# A nanobody against a DUF305 domain-containing protein

The starting design is a nanobody that rests its CDR2 and CDR3 loops on a DUF305 domain-containing protein from Tessaracoccus. All structures and binding outcomes here are computed predictions, and none comes from an assay.

Target: MEEAHNPQDAFAFEFDDTGAVSAVHLADDWSTFVPLEEFGFALLMAYAEQHAEAAAGNVAGFDTMRPGIRYPTQLRDDVIDLSRDVSSLLKALGSWSPTQGDPVDVGDRHRHITIQSLGGMPNDIKINESWLRTADAVRIESDIVEAFRAMSDEAPKDEVLGQLAGLRERLADVVQRRNDHSRGQES

Starting nanobody: QVQLVESGGGLVQAGGSLRLSCAASRSTLKKYSVGWYRQAPGKQRELVADIQNSGRTLYADSVKGRFTIARDNAKNTAYLQMNSLKPEDTAVYYCNAFNAWSDDGELWGQGTQVTVSS

The predicted pose of the binder on its target:
Amino acid sequence: MEEAHNPQDAFAFEFDDTGAVSAVHLADDWSTFVPLEEFGFALLMAYAEQHAEAAAGNVAGFDTMRPGIRYPTQLRDDVIDLSRDVSSLLKALGSWSPTQGDPVDVGDRHRHITIQSLGGMPNDIKINESWLRTADAVRIESDIVEAFRAMSDEAPKDEVLGQLAGLRERLADVVQRRNDHSRGQES
Amino acid sequence: QVQLVESGGGLVQAGGSLRLSCAASRSTLKKYSVGWYRQAPGKQRELVADIQNSGRTLYADSVKGRFTIARDNAKNTAYLQMNSLKPEDTAVYYCNAFNAWSDDGELWGQGTQVTVSS
């Protein structure tokens, strides 16, 4: 039996600690389930989903309060606040609108992949289909990474990344205080 | 119909400088990436420099550090400053404008000759 594949499953992104694309891996059999005319859209959707998951993953190690342990009120409040801020950031990333500012176009040096970027996030992606028909996976992966890094290089440097860095720092503090509290309650 | 017109080519001695200009008519270059390509006799056309509408620039390795591409959207013009010219830079230089979302997606000028004597 054959499994049906969503075209966006053809792509696996890796992100560096700034949130920029560091690698992409193209499924060996992508051409069997991704039509050429849908490649750009599938790539866009894969990026959007996996970028949001990577942002959530940076805070996904945040544990809920453990049952049966009494935490200081300040720590409990900080956990609730952090959970709320994580939820808000995930909503912002998932509902981010490219309607602010003028879009710019970036891409790889061979113009195989062009990204319409708005605020450092992709709004649309165009692929040279004639090239794609005969390109090997290594070249496709390399051109995708170059295009997305070009997008990151022109992005406003601070808003989402600053919020993410701030959340990472707050998470580390909350985890340390929780662990210190739990260690102090060992008998 | 958008047309691109190059100017600024000519004969120059090795080590000299030239500045190429590419002006657009009937439409703005603001939404286009603008590039310079060159073609020597018997060779394929190659990218020299490109400037995206974001302002990001790309250079061929053979010209990096010697050539500078710039755009002036108010004047609807792109420029290629070529310094430290070498005989190997001799070619016809073509201005190119590219927009992946336009029906007129890629536009070419007629070319301007640059000749660098040794």

Numbering is sequential along each chain, without an antibody scheme. In CDR2, Gln52 and Asn53 hydrogen-bond to the backbone of the target's Val104–Gly107 strand. Ser54 and Arg56 reach a target helix bearing Ala150 and Glu154, and Leu58 rests on Arg109 in a target loop. The nanobody's Asp50, Asn96, Phe98 and Glu106 surround target Arg111, while Ala100 and Trp101 cover the target strands around Thr114 and Lys126.

Each mutant is built from and compared with the template, the best design so far.

## CDR2 along the strand and helix

With Ser54→Asn and Arg56→Asn, predicted affinity decreases. Asn54 keeps serine's contacts with target Val104 and Glu154 and adds Val106, but Asn56 only grazes Ala150, where arginine packed. Losing a long, positive side chain beside an acidic helix may be the cost.

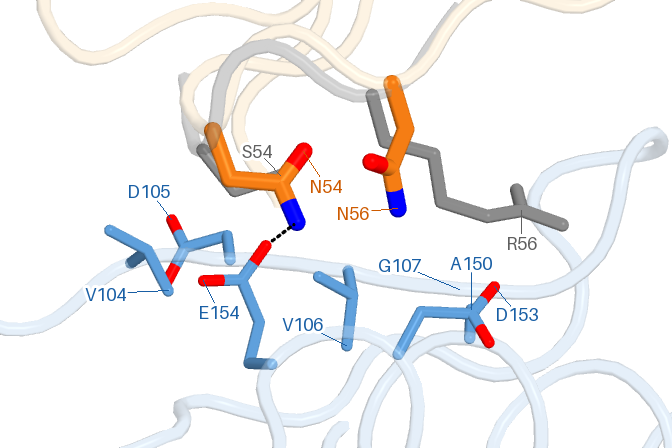
Ser54→Asn and Arg56→Asn near target Val104, Ala150 and Glu154, with old side chains gray, new ones orange and target residues blue. The close-ups each come from a single predicted structure, whose polar contacts are dashed; the text follows the consensus of the predictions, so the two can differ.

Gln52→Leu with Phe98→Trp makes the modelled interface deteriorate sharply, leaving no reliable placement for the nanobody. Leucine cannot replace glutamine's hydrogen bond to the target's Gly107 backbone, and tryptophan enlarges the ring that lay against Arg111. Either could be responsible.

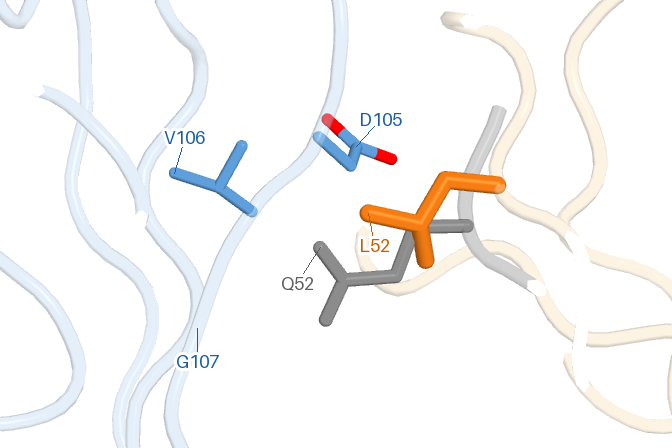
Gln52→Leu beside target Asp105, Val106 and Gly107.

Ser54→Asp and Tyr59→Phe bring a large decrease in predicted affinity, and the binding geometry becomes uncertain. Tyr59 hardly reached target Arg109, so suspicion falls on Asp54, whose charge could repel target Glu154.

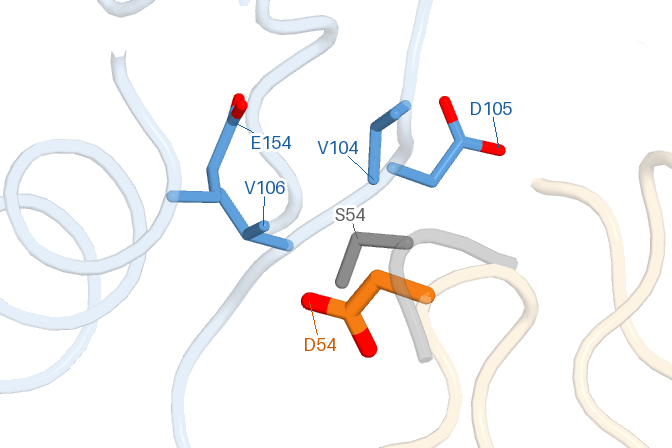
Ser54→Asp near target Val104, Val106 and Glu154.

For Gln52→Asn with Asn53→Tyr, the modelled interface deteriorates severely and yields no trustworthy pose. Both original residues bonded to the target strand's backbone. A shorter amide may fall short of Gly107, and a bulky ring may not fit beside Asp105.

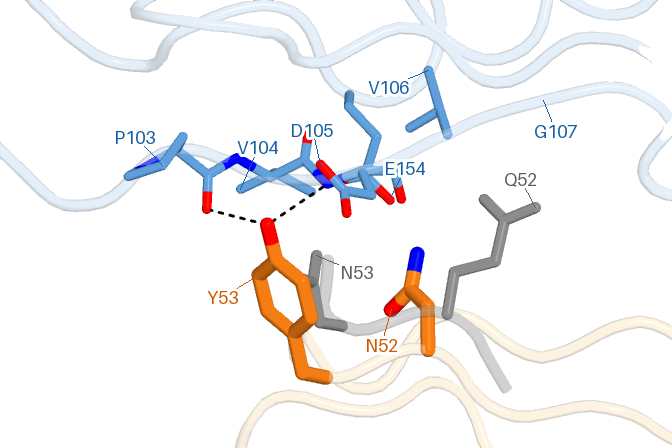
Gln52→Asn and Asn53→Tyr along target Pro103 to Gly107.

Predicted affinity decreases steeply with Arg56→Phe and Phe98→Tyr. Phenylalanine removes the positive charge near target Ala150, and tyrosine adds a hydroxyl to the ring that met Arg111. No dependable complex emerges, so contacts cannot settle the cause.

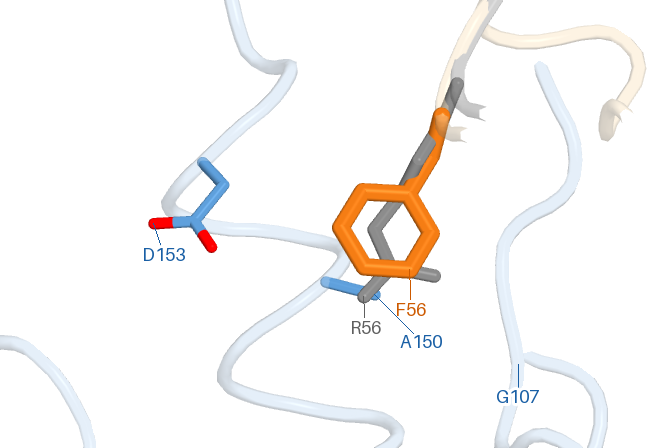
Arg56→Phe near target Ala150 and Asp153.

With Arg56→Lys and Leu58→Tyr, predicted affinity increases. Lys56 keeps the contact with target Ala150, adds Glu154 and forms a salt bridge with Asp153. Where leucine met only target Arg109, Tyr58 lies against Gly107, Asp108, Arg109 and Glu146 and hydrogen-bonds to the Gly107 backbone. Both plausibly help, and the pair enters the template.

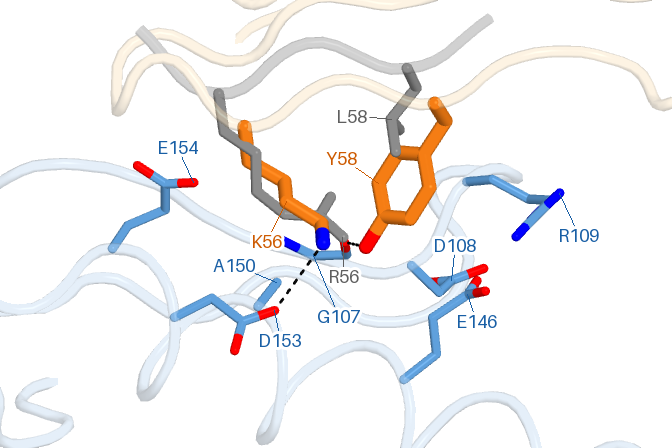
Arg56→Lys and Leu58→Tyr with target Gly107, Arg109, Glu146 and Asp153.

## The strand edge and the surroundings of target Arg111

Combining Asn53→Lys, Asn96→Trp and Phe98→Gln causes the modelled interface to deteriorate greatly, with no convincing pose. The replaced residues supplied hydrogen bonds to the target's Asp105 backbone and to Arg111, along with a ring against that arginine. Their separate importance cannot be judged from this mutant.

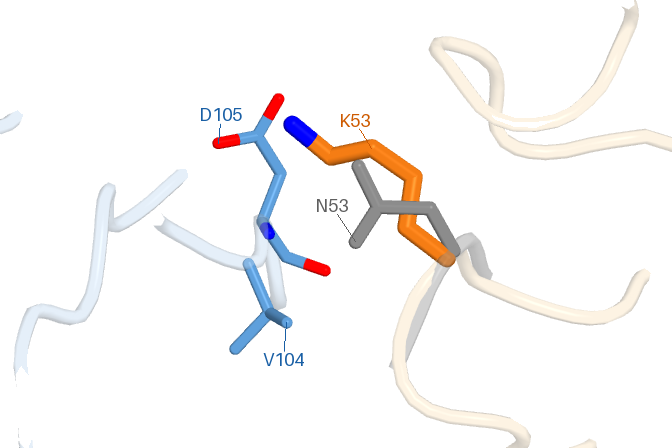
Asn53→Lys beside target Val104 and Asp105, with the mutant overlaid on the earlier design's pose.

The modelled interface improves with Ser54→Gly and Phe98→Trp, and both are carried forward. Position 54 trades its packing on target Val104 and Glu154 for a backbone-to-backbone hydrogen bond with Asp105, perhaps because glycine lets the loop turn closer. Trp98 lies on target Arg111 as phenylalanine did, while Trp101 loses touch with target Ile115. Since tryptophan is tolerated here, Leu52 becomes the likelier problem in their earlier pairing.

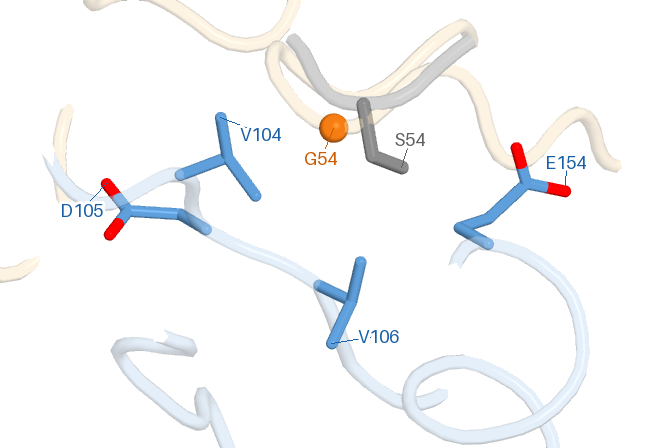
Ser54→Gly beside target Val104, Asp105 and Glu154.

Lys31→Asn, Asp50→Gln and Asn53→Ser together increase predicted affinity and give the new template. Position 31 only brushes target Asp105 either way. Gln50 exchanges a salt bridge with target Arg111 for a hydrogen bond to the Arg109 backbone, and Ser53 keeps the bond to the Asp105 backbone with less packing. The nanobody's Ser33 now hydrogen-bonds to Arg111, and its Lys64 no longer sits near the like charge of Arg109. These gains may outweigh the lost salt bridge.

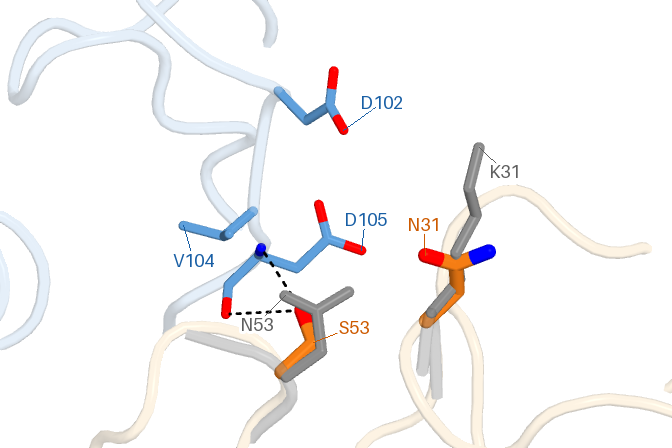
Asn53→Ser and Lys31→Asn near target Asp102, Val104 and Asp105.

## Contacts with the target loop and helix

Ser53→Asn, Lys56→Arg and Tyr58→Asp produce a large decrease in predicted affinity. Asn53 retains the bond to target Asp105. Arg56 leaves Asp153 for a salt bridge with Glu146, approaching the like-charged Arg109. Asp58 keeps only the Arg109 contact, and Ser33 loses its bonds to target Arg111. The loss of tyrosine's broad coverage is a likely contributor.

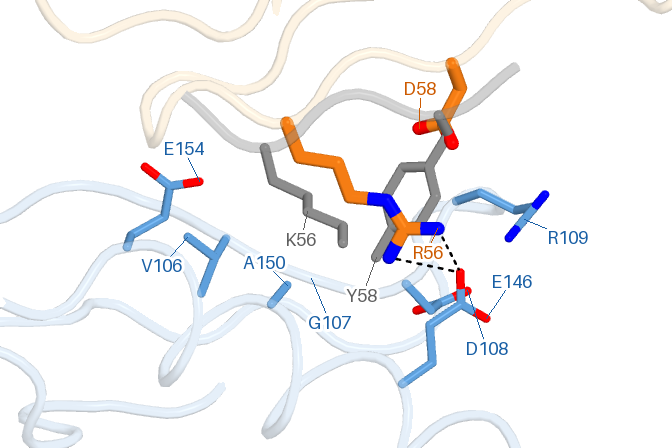
Lys56→Arg and Tyr58→Asp near target Gly107, Arg109 and Glu146.

With Gly54→His and Tyr58→Trp, the modelled interface deteriorates markedly. His54 packs against target Val106 and Glu154 and bonds to the Ala150 backbone, but glycine's bond to Asp105 is gone. Trp58 meets only target Arg109 and lacks tyrosine's bond to Gly107. Larger rings apparently do not compensate for these specific bonds.

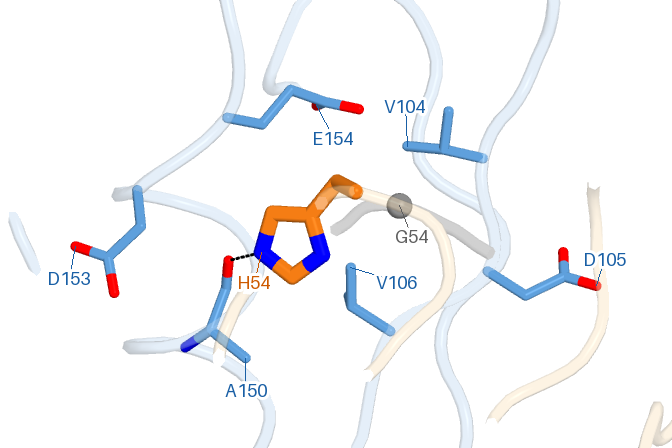
Gly54→His among target Val106, Ala150 and Glu154.

Predicted affinity decreases greatly for Ser33→Ala with Lys56→Arg. Ala33 scarcely touches target Arg111, though Gln50 now bonds to it. Arg56 preserves the salt bridge with target Asp153 but leaves Glu154, and Gly54 loses its bond to Asp105. The salt bridge alone thus seems insufficient to sustain the template's fit.

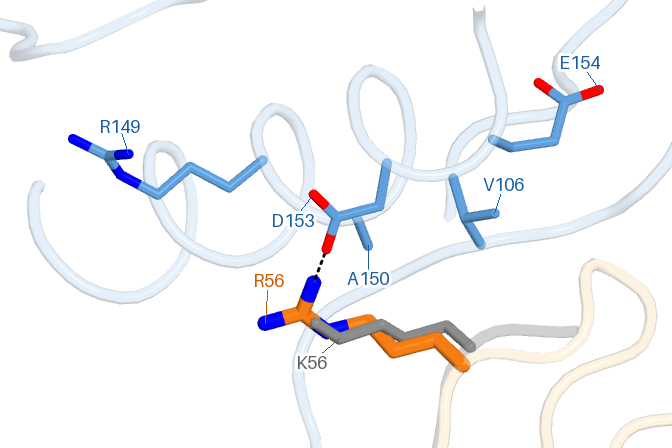
Lys56→Arg near target Ala150, Asp153 and Glu154.

## Small side chains and backbone bonds in CDR2 and CDR3

Gly55→Ser with Ala100→Gly decreases predicted affinity. Ser55 hydrogen-bonds to target Glu154, which glycine barely reached, but Gly54 loses its bond to Asp105. Without alanine's methyl group, position 100 makes only faint contact with target Thr114 and Lys126. Either loss could offset the new bonding.

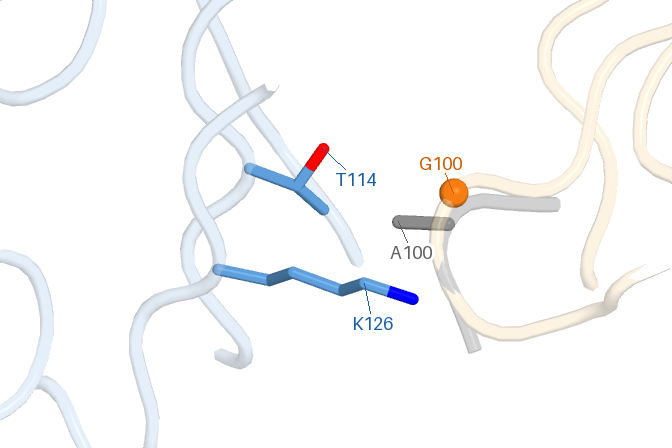
Ala100→Gly beside target Thr114 and Lys126.

Under Gln52→Leu and Gly54→Ala, the modelled interface deteriorates substantially. Leu52 still touches target Val106 but forfeits glutamine's bonds to the Gly107 and Asp108 backbone. Ala54 packs against target Val104 and Glu154 in place of the bond to Asp105. Greasy contact appears a poor substitute for hydrogen bonding along this strand.

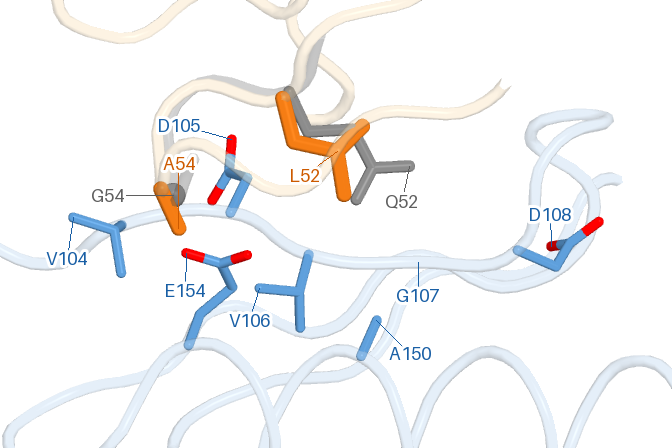
Gln52→Leu and Gly54→Ala along target Val104 to Asp108, near Glu154.

Ser53→Ala and Lys56→His lead to a decrease in predicted affinity. Ala53 touches target Val104, but neither it nor Gly54 bonds to Asp105. His56, probably uncharged, offers target Asp153 a hydrogen bond where lysine made a salt bridge. Both changes plausibly weaken the polar anchoring.

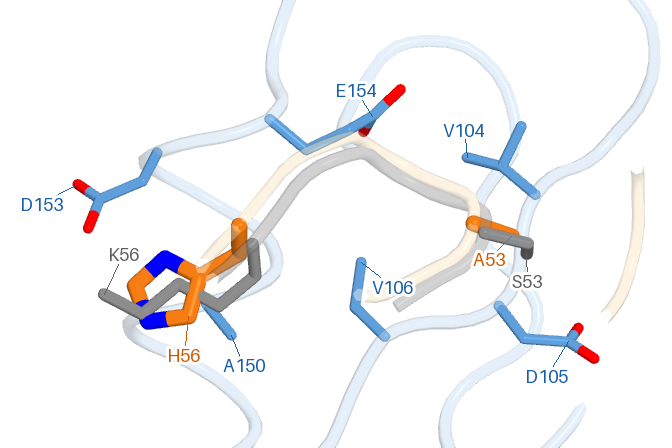
Ser53→Ala and Lys56→His near target Val104, Asp105 and Asp153.

## What this target wants from a binder

The best design carries Lys31→Asn, Asp50→Gln, Asn53→Ser, Ser54→Gly, Arg56→Lys, Leu58→Tyr and Phe98→Trp. Its predicted affinity is far higher than the starting design's, and its interface is modelled with confidence.

Best design: QVQLVESGGGLVQAGGSLRLSCAASRSTLKNYSVGWYRQAPGKQRELVAQIQSGGKTYYADSVKGRFTIARDNAKNTAYLQMNSLKPEDTAVYYCNAWNAWSDDGELWGQGTQVTVSS

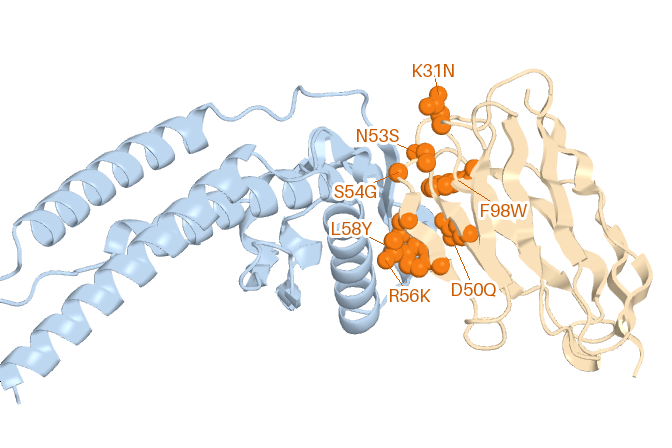
The whole final complex, with the target pale blue, the nanobody pale orange and side chains that differ from the start as orange spheres.

Because mutations always came in groups, individual preferences are inferences. The predictions favor hydrogen bonds to the target backbone from Asp105 to Arg109, supplied by glutamines at nanobody positions 50 and 52, a small polar residue at 53, glycine at 54 and tyrosine at 58. They favor lysine at 56, facing the acidic helix at target Asp153.

Around target Arg111, the favored arrangement is Ser33 and Asn96 for hydrogen bonds, Glu106 for a salt bridge and an aromatic ring at 98. The nanobody's Ala100 and Trp101 cover the neighboring strands, although Trp101, like Glu106, was never varied.

The predictions disfavor leucine or a shorter amide at 52, bulk at 53, any side chain tried at 54, loss of charge at 56, and aspartate or tryptophan at 58. Mutants that gain contacts elsewhere while giving up the bonds to the target backbone consistently fare worse.